# Reading a nanobody interface against an antitoxin

The target is an antitoxin, or possibly one domain of it, and the binder is a nanobody (VHH).

Target sequence: MKKIKGIEINPKIMFGKPVIAGTRIPVYLILDLLADGITRKEIIQDYYPSLTEEDVNAALKYGAKVIQNEEIKFVEKPEKSRIASL

Starting nanobody: QVQLVESGGGSVQAGGSLRLSCAASGSTSKIIISGWFRQAPGKEREGVAALFRKPGPAYYANSVKGRFTVSLDNAKNTVYLQMNSLKPEDTALYYCAADGSARQASSGLDEFSYWGQGTQVTVSA

Predicted complex (target, then binder):
Amino acid sequence: MKKIKGIEINPKIMFGKPVIAGTRIPVYLILDLLADGITRKEIIQDYYPSLTEEDVNAALKYGAKVIQNEEIKFVEKPEKSRIASL
Amino acid sequence: QVQLVESGGGSVQAGGSLRLSCAASGSTSKIIISGWFRQAPGKEREGVAALFRKPGPAYYANSVKGRFTVSLDNAKNTVYLQMNSLKPEDTALYYCAADGSARQASSGLDEFSYWGQGTQVTVSA
């Protein structure tokens, strides 16, 4: 059984989204900040001071693990109603 | 030191829309997350939507996804909940909540530090 240390999934916290354990901070939010060029130190100093470097690393490892075990389906056409232009 | 005041509740027929407002005053610059909760008679309070203020992604309960939208007007320190395609099961007392901390409460439940007094939403069939 594989465990992702430092990550919590609780249906009563942030709608069951993966969060940093002990916080309400979704893993996706951290990954998005990093992808936008925000550094680990900035995340901790300027955004969420309750986080540690280990927490930011845990978010990255969680993302990597999910991708490692994910099956990605490539769809030829999205099935959806399309008449939504403004 | 944060005060939250909800408004915009009322009665509407199924399929209708309402927009709730949550005006914040006091030490509002310290708010990291805002949320909407609701409680129907005889039921436990449940989360409806949440919004991180910096940056501002929004999260929704599955029962309202696609129908409800949470947003923030920074100039007015006001968080909104736009409720479309309302159903009778959306009938509840709606609470605005906010917190200056991203840490979970020691109880392990989704407890916020600041709460409004609630605004009633009633959806008739």

The site on the target combines loop residues, including Lys12 to Phe15, Ala21 to Pro26 and Tyr48 to Leu51, with helical residues such as Tyr28, Leu29, Tyr47 and Asp55. Numbering runs sequentially along each chain and follows no antibody scheme.

All structures and binding outcomes here are computed predictions, and none comes from an experiment. Each mutant is made from and compared with the template, the best design so far.

## 1. K54N

Would the binder bind better or worse after K54N? Neither; it is predicted to be similar. In CDR2, Lys54 rests against target Tyr47, and its backbone hydrogen-bonds to Tyr48. The shorter asparagine only grazes both, which suggests that these contacts contribute little. The template keeps lysine.

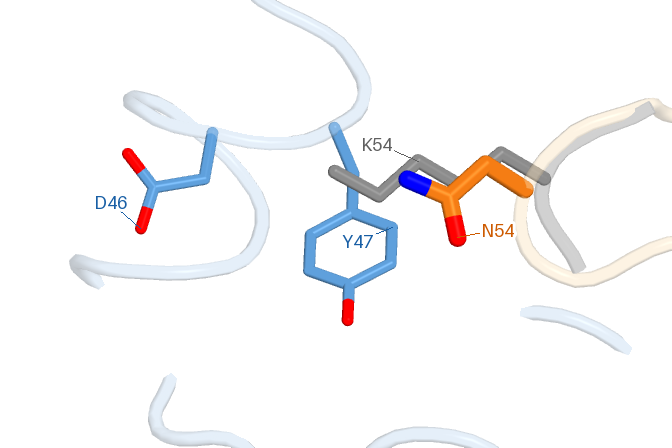
K54N near target Asp46 and Tyr47, with the old side chain gray, the new one orange and target residues blue, as in all close-ups. Each close-up shows one of several predicted models, with close polar atoms joined by dashes; the text counts only contacts that most of the models share.

## 2. K54R

Is there any binding benefit from K54R? No benefit and no harm are predicted. Arginine keeps the positive charge but gives up the same tyrosine contacts and just brushes target Asp46. The position seems tolerant, and the template stands.

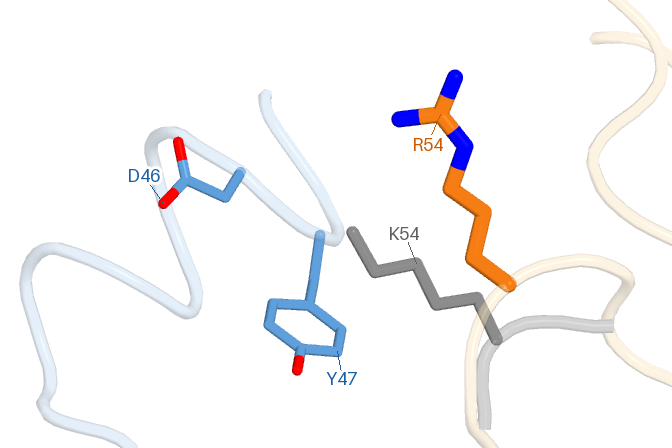
K54R beside target Asp46 and Tyr47.

## 3. A102L

Does A102L leave binding intact? Yes, predicted binding is essentially untouched. In CDR3, Ala102 makes a backbone-to-backbone hydrogen bond with target Arg24 and lies against Ile25. Leucine keeps both and reaches Tyr48, but binder Phe52 loses Tyr48 and binder Pro55 loses Leu33. Gains and losses may cancel, and the mutation is not kept.

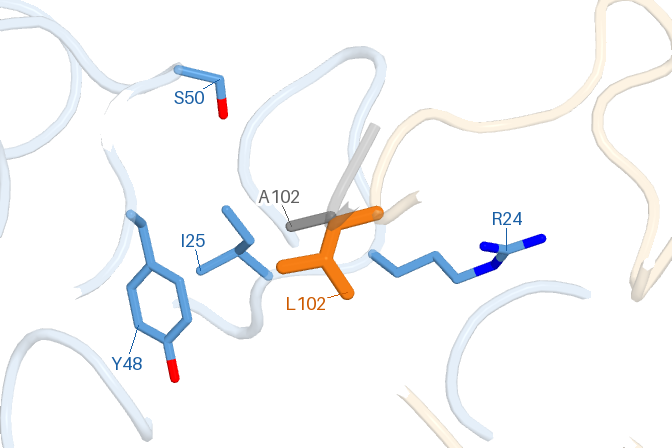
A102L with target Arg24, Ile25, Tyr48 and Ser50.

## 4. I32E, A102V and S113E

True or false: the mutant with I32E, A102V and S113E binds about as well as the template? False; it is predicted to bind better and becomes the template.

Val102 preserves alanine's contacts and adds target Tyr48. In CDR1, Ile32 has no stable contact, while Glu32 skims target Tyr47 to Pro49. Position 113 in CDR3 has no lasting contact either way. Binder Ile33 also gains Arg24, and binder Arg103 bonds to the Ser50 backbone. Valine's nonpolar packing may help, but no single mutation can be credited.

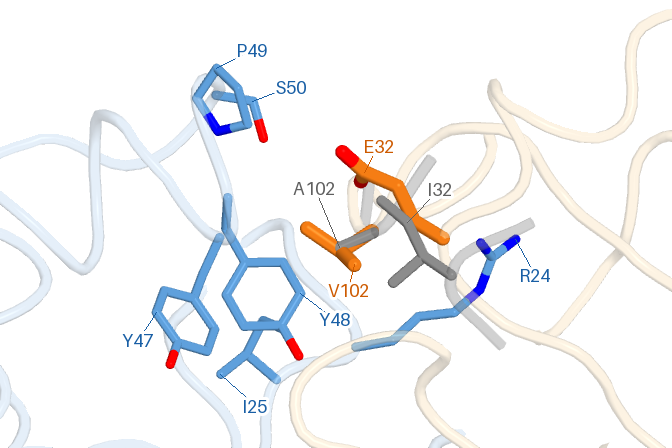
A102V and I32E with target Arg24, Ile25 and Tyr47 to Ser50.

## 5. F52W

Is the F52W mutant a stronger binder than the template, or a weaker one? Much weaker, by prediction. Phe52 in CDR2 nestles among target Met14, Arg24, Ile25, Pro26, Leu29 and Tyr48. With tryptophan, no reliable bound arrangement emerges, perhaps because its double ring is too large for this space. The mutant is dropped.

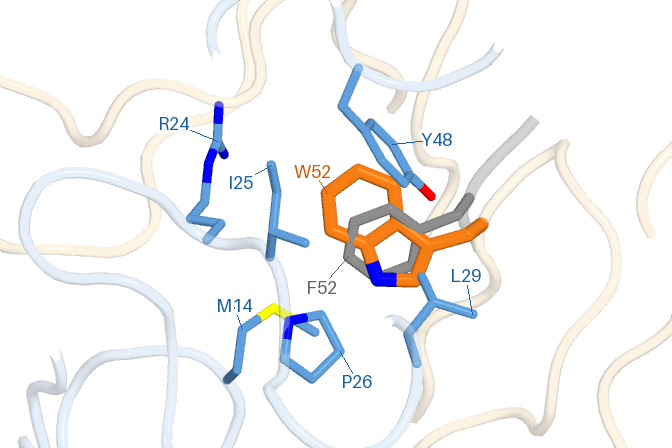
F52W among target Met14, Arg24, Ile25, Pro26, Leu29 and Tyr48.

## 6. V102S

Would V102S be a step backward? Yes, modelled binding worsens. Serine loses valine's bond to target Arg24 and its packing against Ile25 and Tyr48. Binder Ser101 and Pro55 lose contacts too. Alanine is also small yet holds its place, so polarity is the likelier problem. Valine stays.

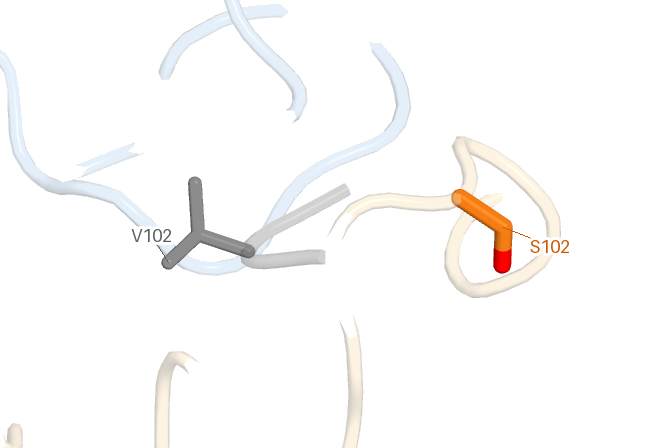
V102S, with the old binder laid onto the new pose and no target residue close enough to draw.

## 7. Q104F

Would the binder fare better or worse after Q104F? Better, the prediction says, and this mutant becomes the template. Gln104 in CDR3 hydrogen-bonds to target Glu8 and the Thr23 backbone. Phenylalanine gives up those bonds, keeps the packing on Ile13, Gly22 and Thr23 and the backbone bond with Gly22, and adds contact with Arg24. Binder Asp110 gains a backbone bond to Arg24 as Arg103 loses one. A broad ring may cover this patch well enough to outweigh the lost polar bonds.

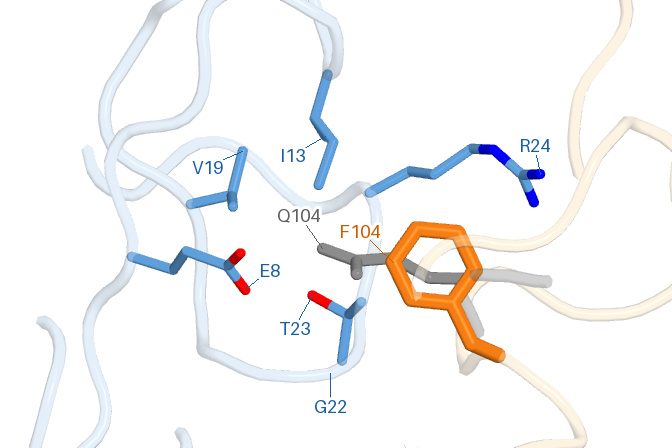
Q104F with target Glu8, Ile13, Val19 and Gly22 to Arg24.

## 8. S101N

Does S101N bring any benefit? None; it is a large predicted liability and is discarded. Ser101 in CDR3 only lightly meets target Arg24 and Ser50. Asn101 gains a backbone bond to Arg24, and binder Ala50 gains Phe15, but binder Lys54 and Asp110 lose bonds to Asp46 and Arg24, respectively. These exchanges do not explain so large a drop.

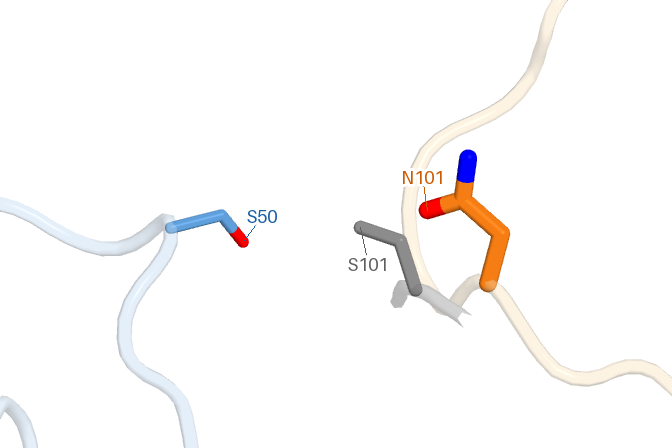
S101N next to target Ser50.

## 9. F104P

Does binding survive F104P? No, it is predicted to be severely impaired, and the mutant has no convincing placement on the target. Proline lacks both the ring that covers target Ile13 and Gly22 to Arg24 and a backbone NH. It probably disrupts the pairing with Gly22 or the loop's shape. Phenylalanine stays.

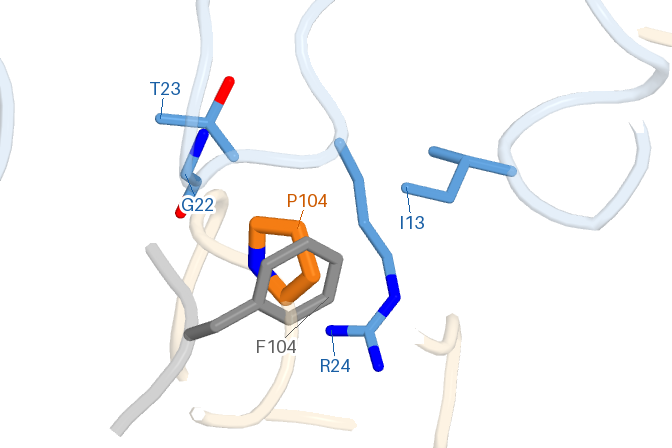
F104P, with the mutant laid onto the earlier design's pose, beside target Ile13 and Gly22 to Arg24.

## 10. R103P

True or false: the R103P mutant and the template bind about equally? False; the mutant is predicted to bind far worse and is rejected. Arg103 in CDR3 lies against target Thr23 and Ser50, bonds to the Ser50 backbone and forms a salt bridge with Asp55. Proline cannot supply those polar interactions and restricts the backbone. No dependable complex is found.

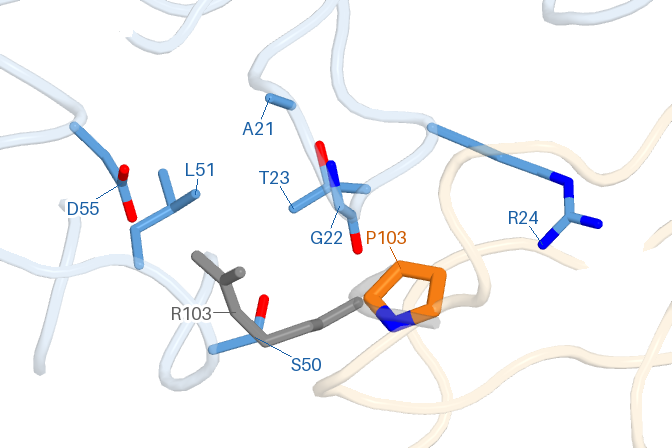
R103P with target Ala21 to Arg24, Ser50, Leu51 and Asp55.

## 11. R103Y

Which better describes the R103Y mutant, stronger or weaker? Far weaker in the prediction, again without a trustworthy pose. Tyrosine allows a normal backbone but cannot replace the salt bridge to target Asp55. Both replacements remove a long, positive side chain, which suggests that this feature matters. Arginine stays.

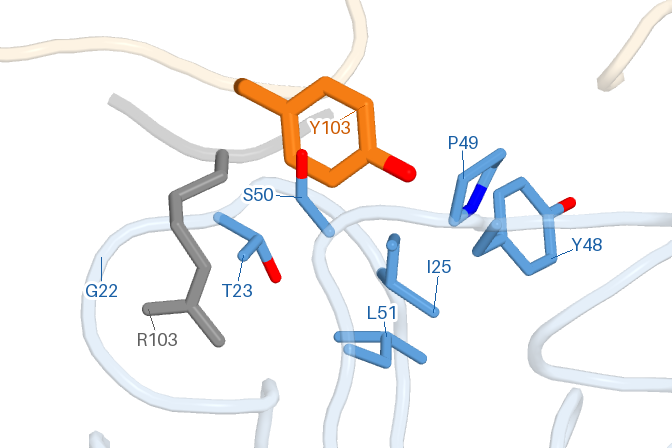
R103Y with target Gly22, Thr23, Ile25 and Tyr48 to Leu51.

## 12. Y59A, F104I and E111D

Would Y59A, F104I and E111D together set the binder back? Yes, predicted binding worsens, and none is kept.

Tyr59 in CDR2 spans target Met14, Phe15, Lys17, Pro26 and Tyr28, a surface that alanine hardly reaches. Ile104 retains phenylalanine's partners. In CDR3, Asp111 lacks the backbone bond that Glu111 makes to Arg24, although binder Arg103 and Asp110 form new interactions there. Losing the tyrosine ring is a plausible cause, but it is not tested alone.

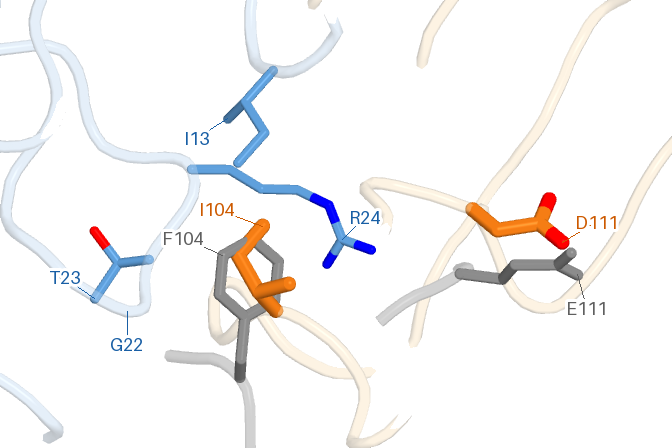
F104I and E111D with target Ile13 and Gly22 to Arg24.

## 13. A50W

Is binding better or worse after A50W? Worse, according to the model, so alanine stays. Ala50 in CDR2 touches target Met14. Tryptophan adds Phe15, but binder Asp110 loses its backbone bond to Arg24. The extra bulk may shift the binder more than the added packing repays.

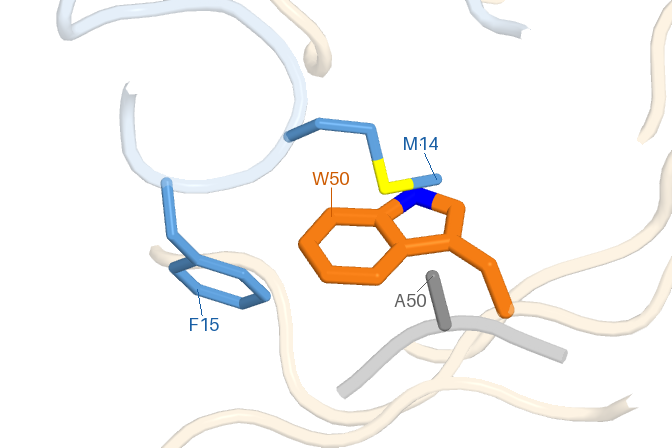
A50W against target Met14 and Phe15.

## 14. E32Q, F104V and L109F

Is anything gained from E32Q, F104V and L109F? No, the set is a predicted liability and is left behind.

Gln32 turns a faint contact into a hydrogen bond to the backbone of target Tyr47, and Val104 keeps phenylalanine's partners. In CDR3, Leu109 leans on target Lys12 and Ile13, whereas Phe109 finds no stable contact. Binder Phe52 loses Tyr48, and bonds around Arg24 rearrange. Reduced nonpolar packing may be responsible, but the mutations' effects cannot be separated.

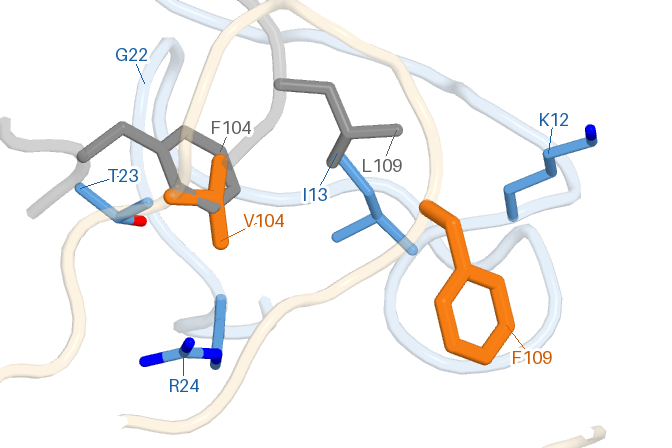
F104V and L109F with target Lys12, Ile13 and Gly22 to Arg24.

## 15. F52L

Does F52L leave binding intact? Yes, and it is predicted to improve it, making this mutant the template. Phe52 contacts target Met14, Ile25, Pro26, Leu29 and Tyr48, while leucine retains only Ile25. However, binder Pro55 gains Leu29, binder Tyr59 hydrogen-bonds to Tyr28, and binder Lys65 no longer sits near the like-charged Lys17. Binder Asp110 loses its backbone bond to Arg24. A smaller side chain may let CDR2 settle better, consistent with the result for tryptophan.

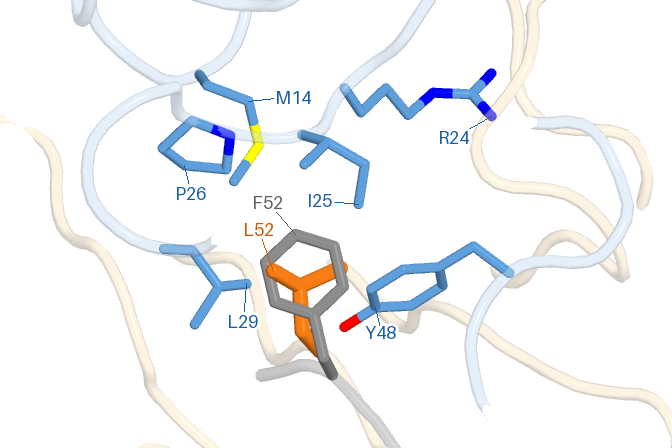
F52L among target Met14, Arg24, Ile25, Pro26, Leu29 and Tyr48.

## 16. V102Q

True or false: the V102Q mutant binds about as well as the template? False; its predicted binding is far worse, so valine stays. Glutamine loses the bond to target Arg24 and the packing on Ile25 and Tyr48, merely grazing Gly22 and Ser50. Binder Leu52 also loses Ile25, and Ser101 its bond to Ser50. As with serine, a polar group seems ill suited to this hydrophobic spot.

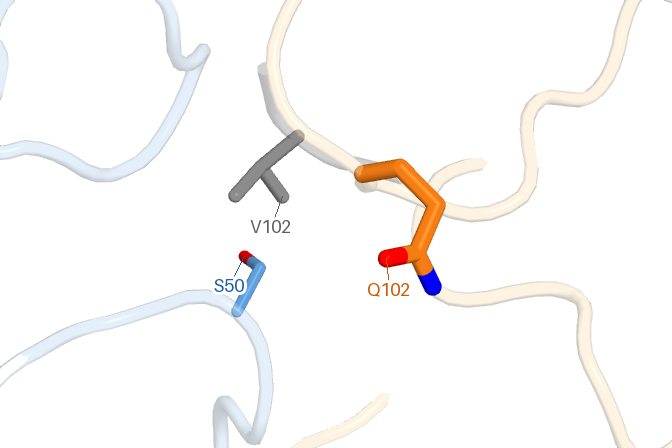
V102Q, with the old binder laid onto the new pose, near target Ser50.

## What this target wants

The best design is the mutant from section 15, carrying I32E, F52L, A102V, Q104F and S113E. It is predicted to bind far better than the starting nanobody, with moderate confidence in the modelled interface.

Final nanobody: QVQLVESGGGSVQAGGSLRLSCAASGSTSKIEISGWFRQAPGKEREGVAALLRKPGPAYYANSVKGRFTVSLDNAKNTVYLQMNSLKPEDTALYYCAADGSVRFASSGLDEFEYWGQGTQVTVSA

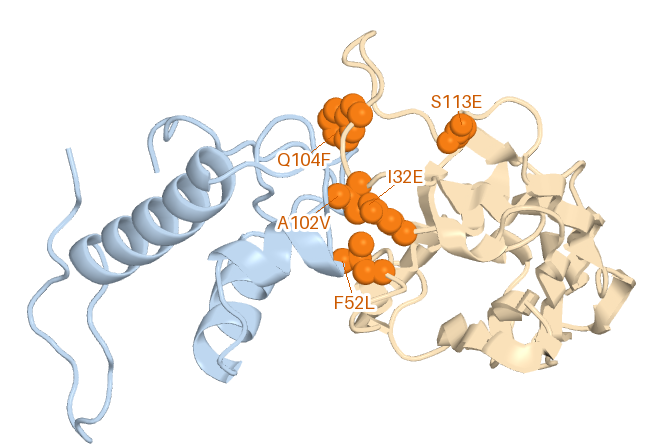
The final complex, with the target pale blue, the binder pale orange and side chains that differ from the start as orange spheres.

The predictions favor a CDR3 that pairs its backbone with target Gly22 and Arg24, while binder Asp99 and Asp110 form salt bridges to Arg24. Along that loop, they favor serine at 101, a nonpolar residue such as valine at 102, arginine at 103 facing target Asp55, and phenylalanine at 104 against target Ile13.

In CDR2, they favor alanine at 50 and leucine at 52. Tyr59 contacts a broad surface and seems worth keeping, though it is changed only alongside other residues. Position 54 tolerates both alternatives tried.

The predictions disfavor tryptophan at 50 or 52, asparagine at 101, polar residues at 102, loss of Arg103, and proline at 104. They reward the fit of the whole interface more than the reach of any one side chain.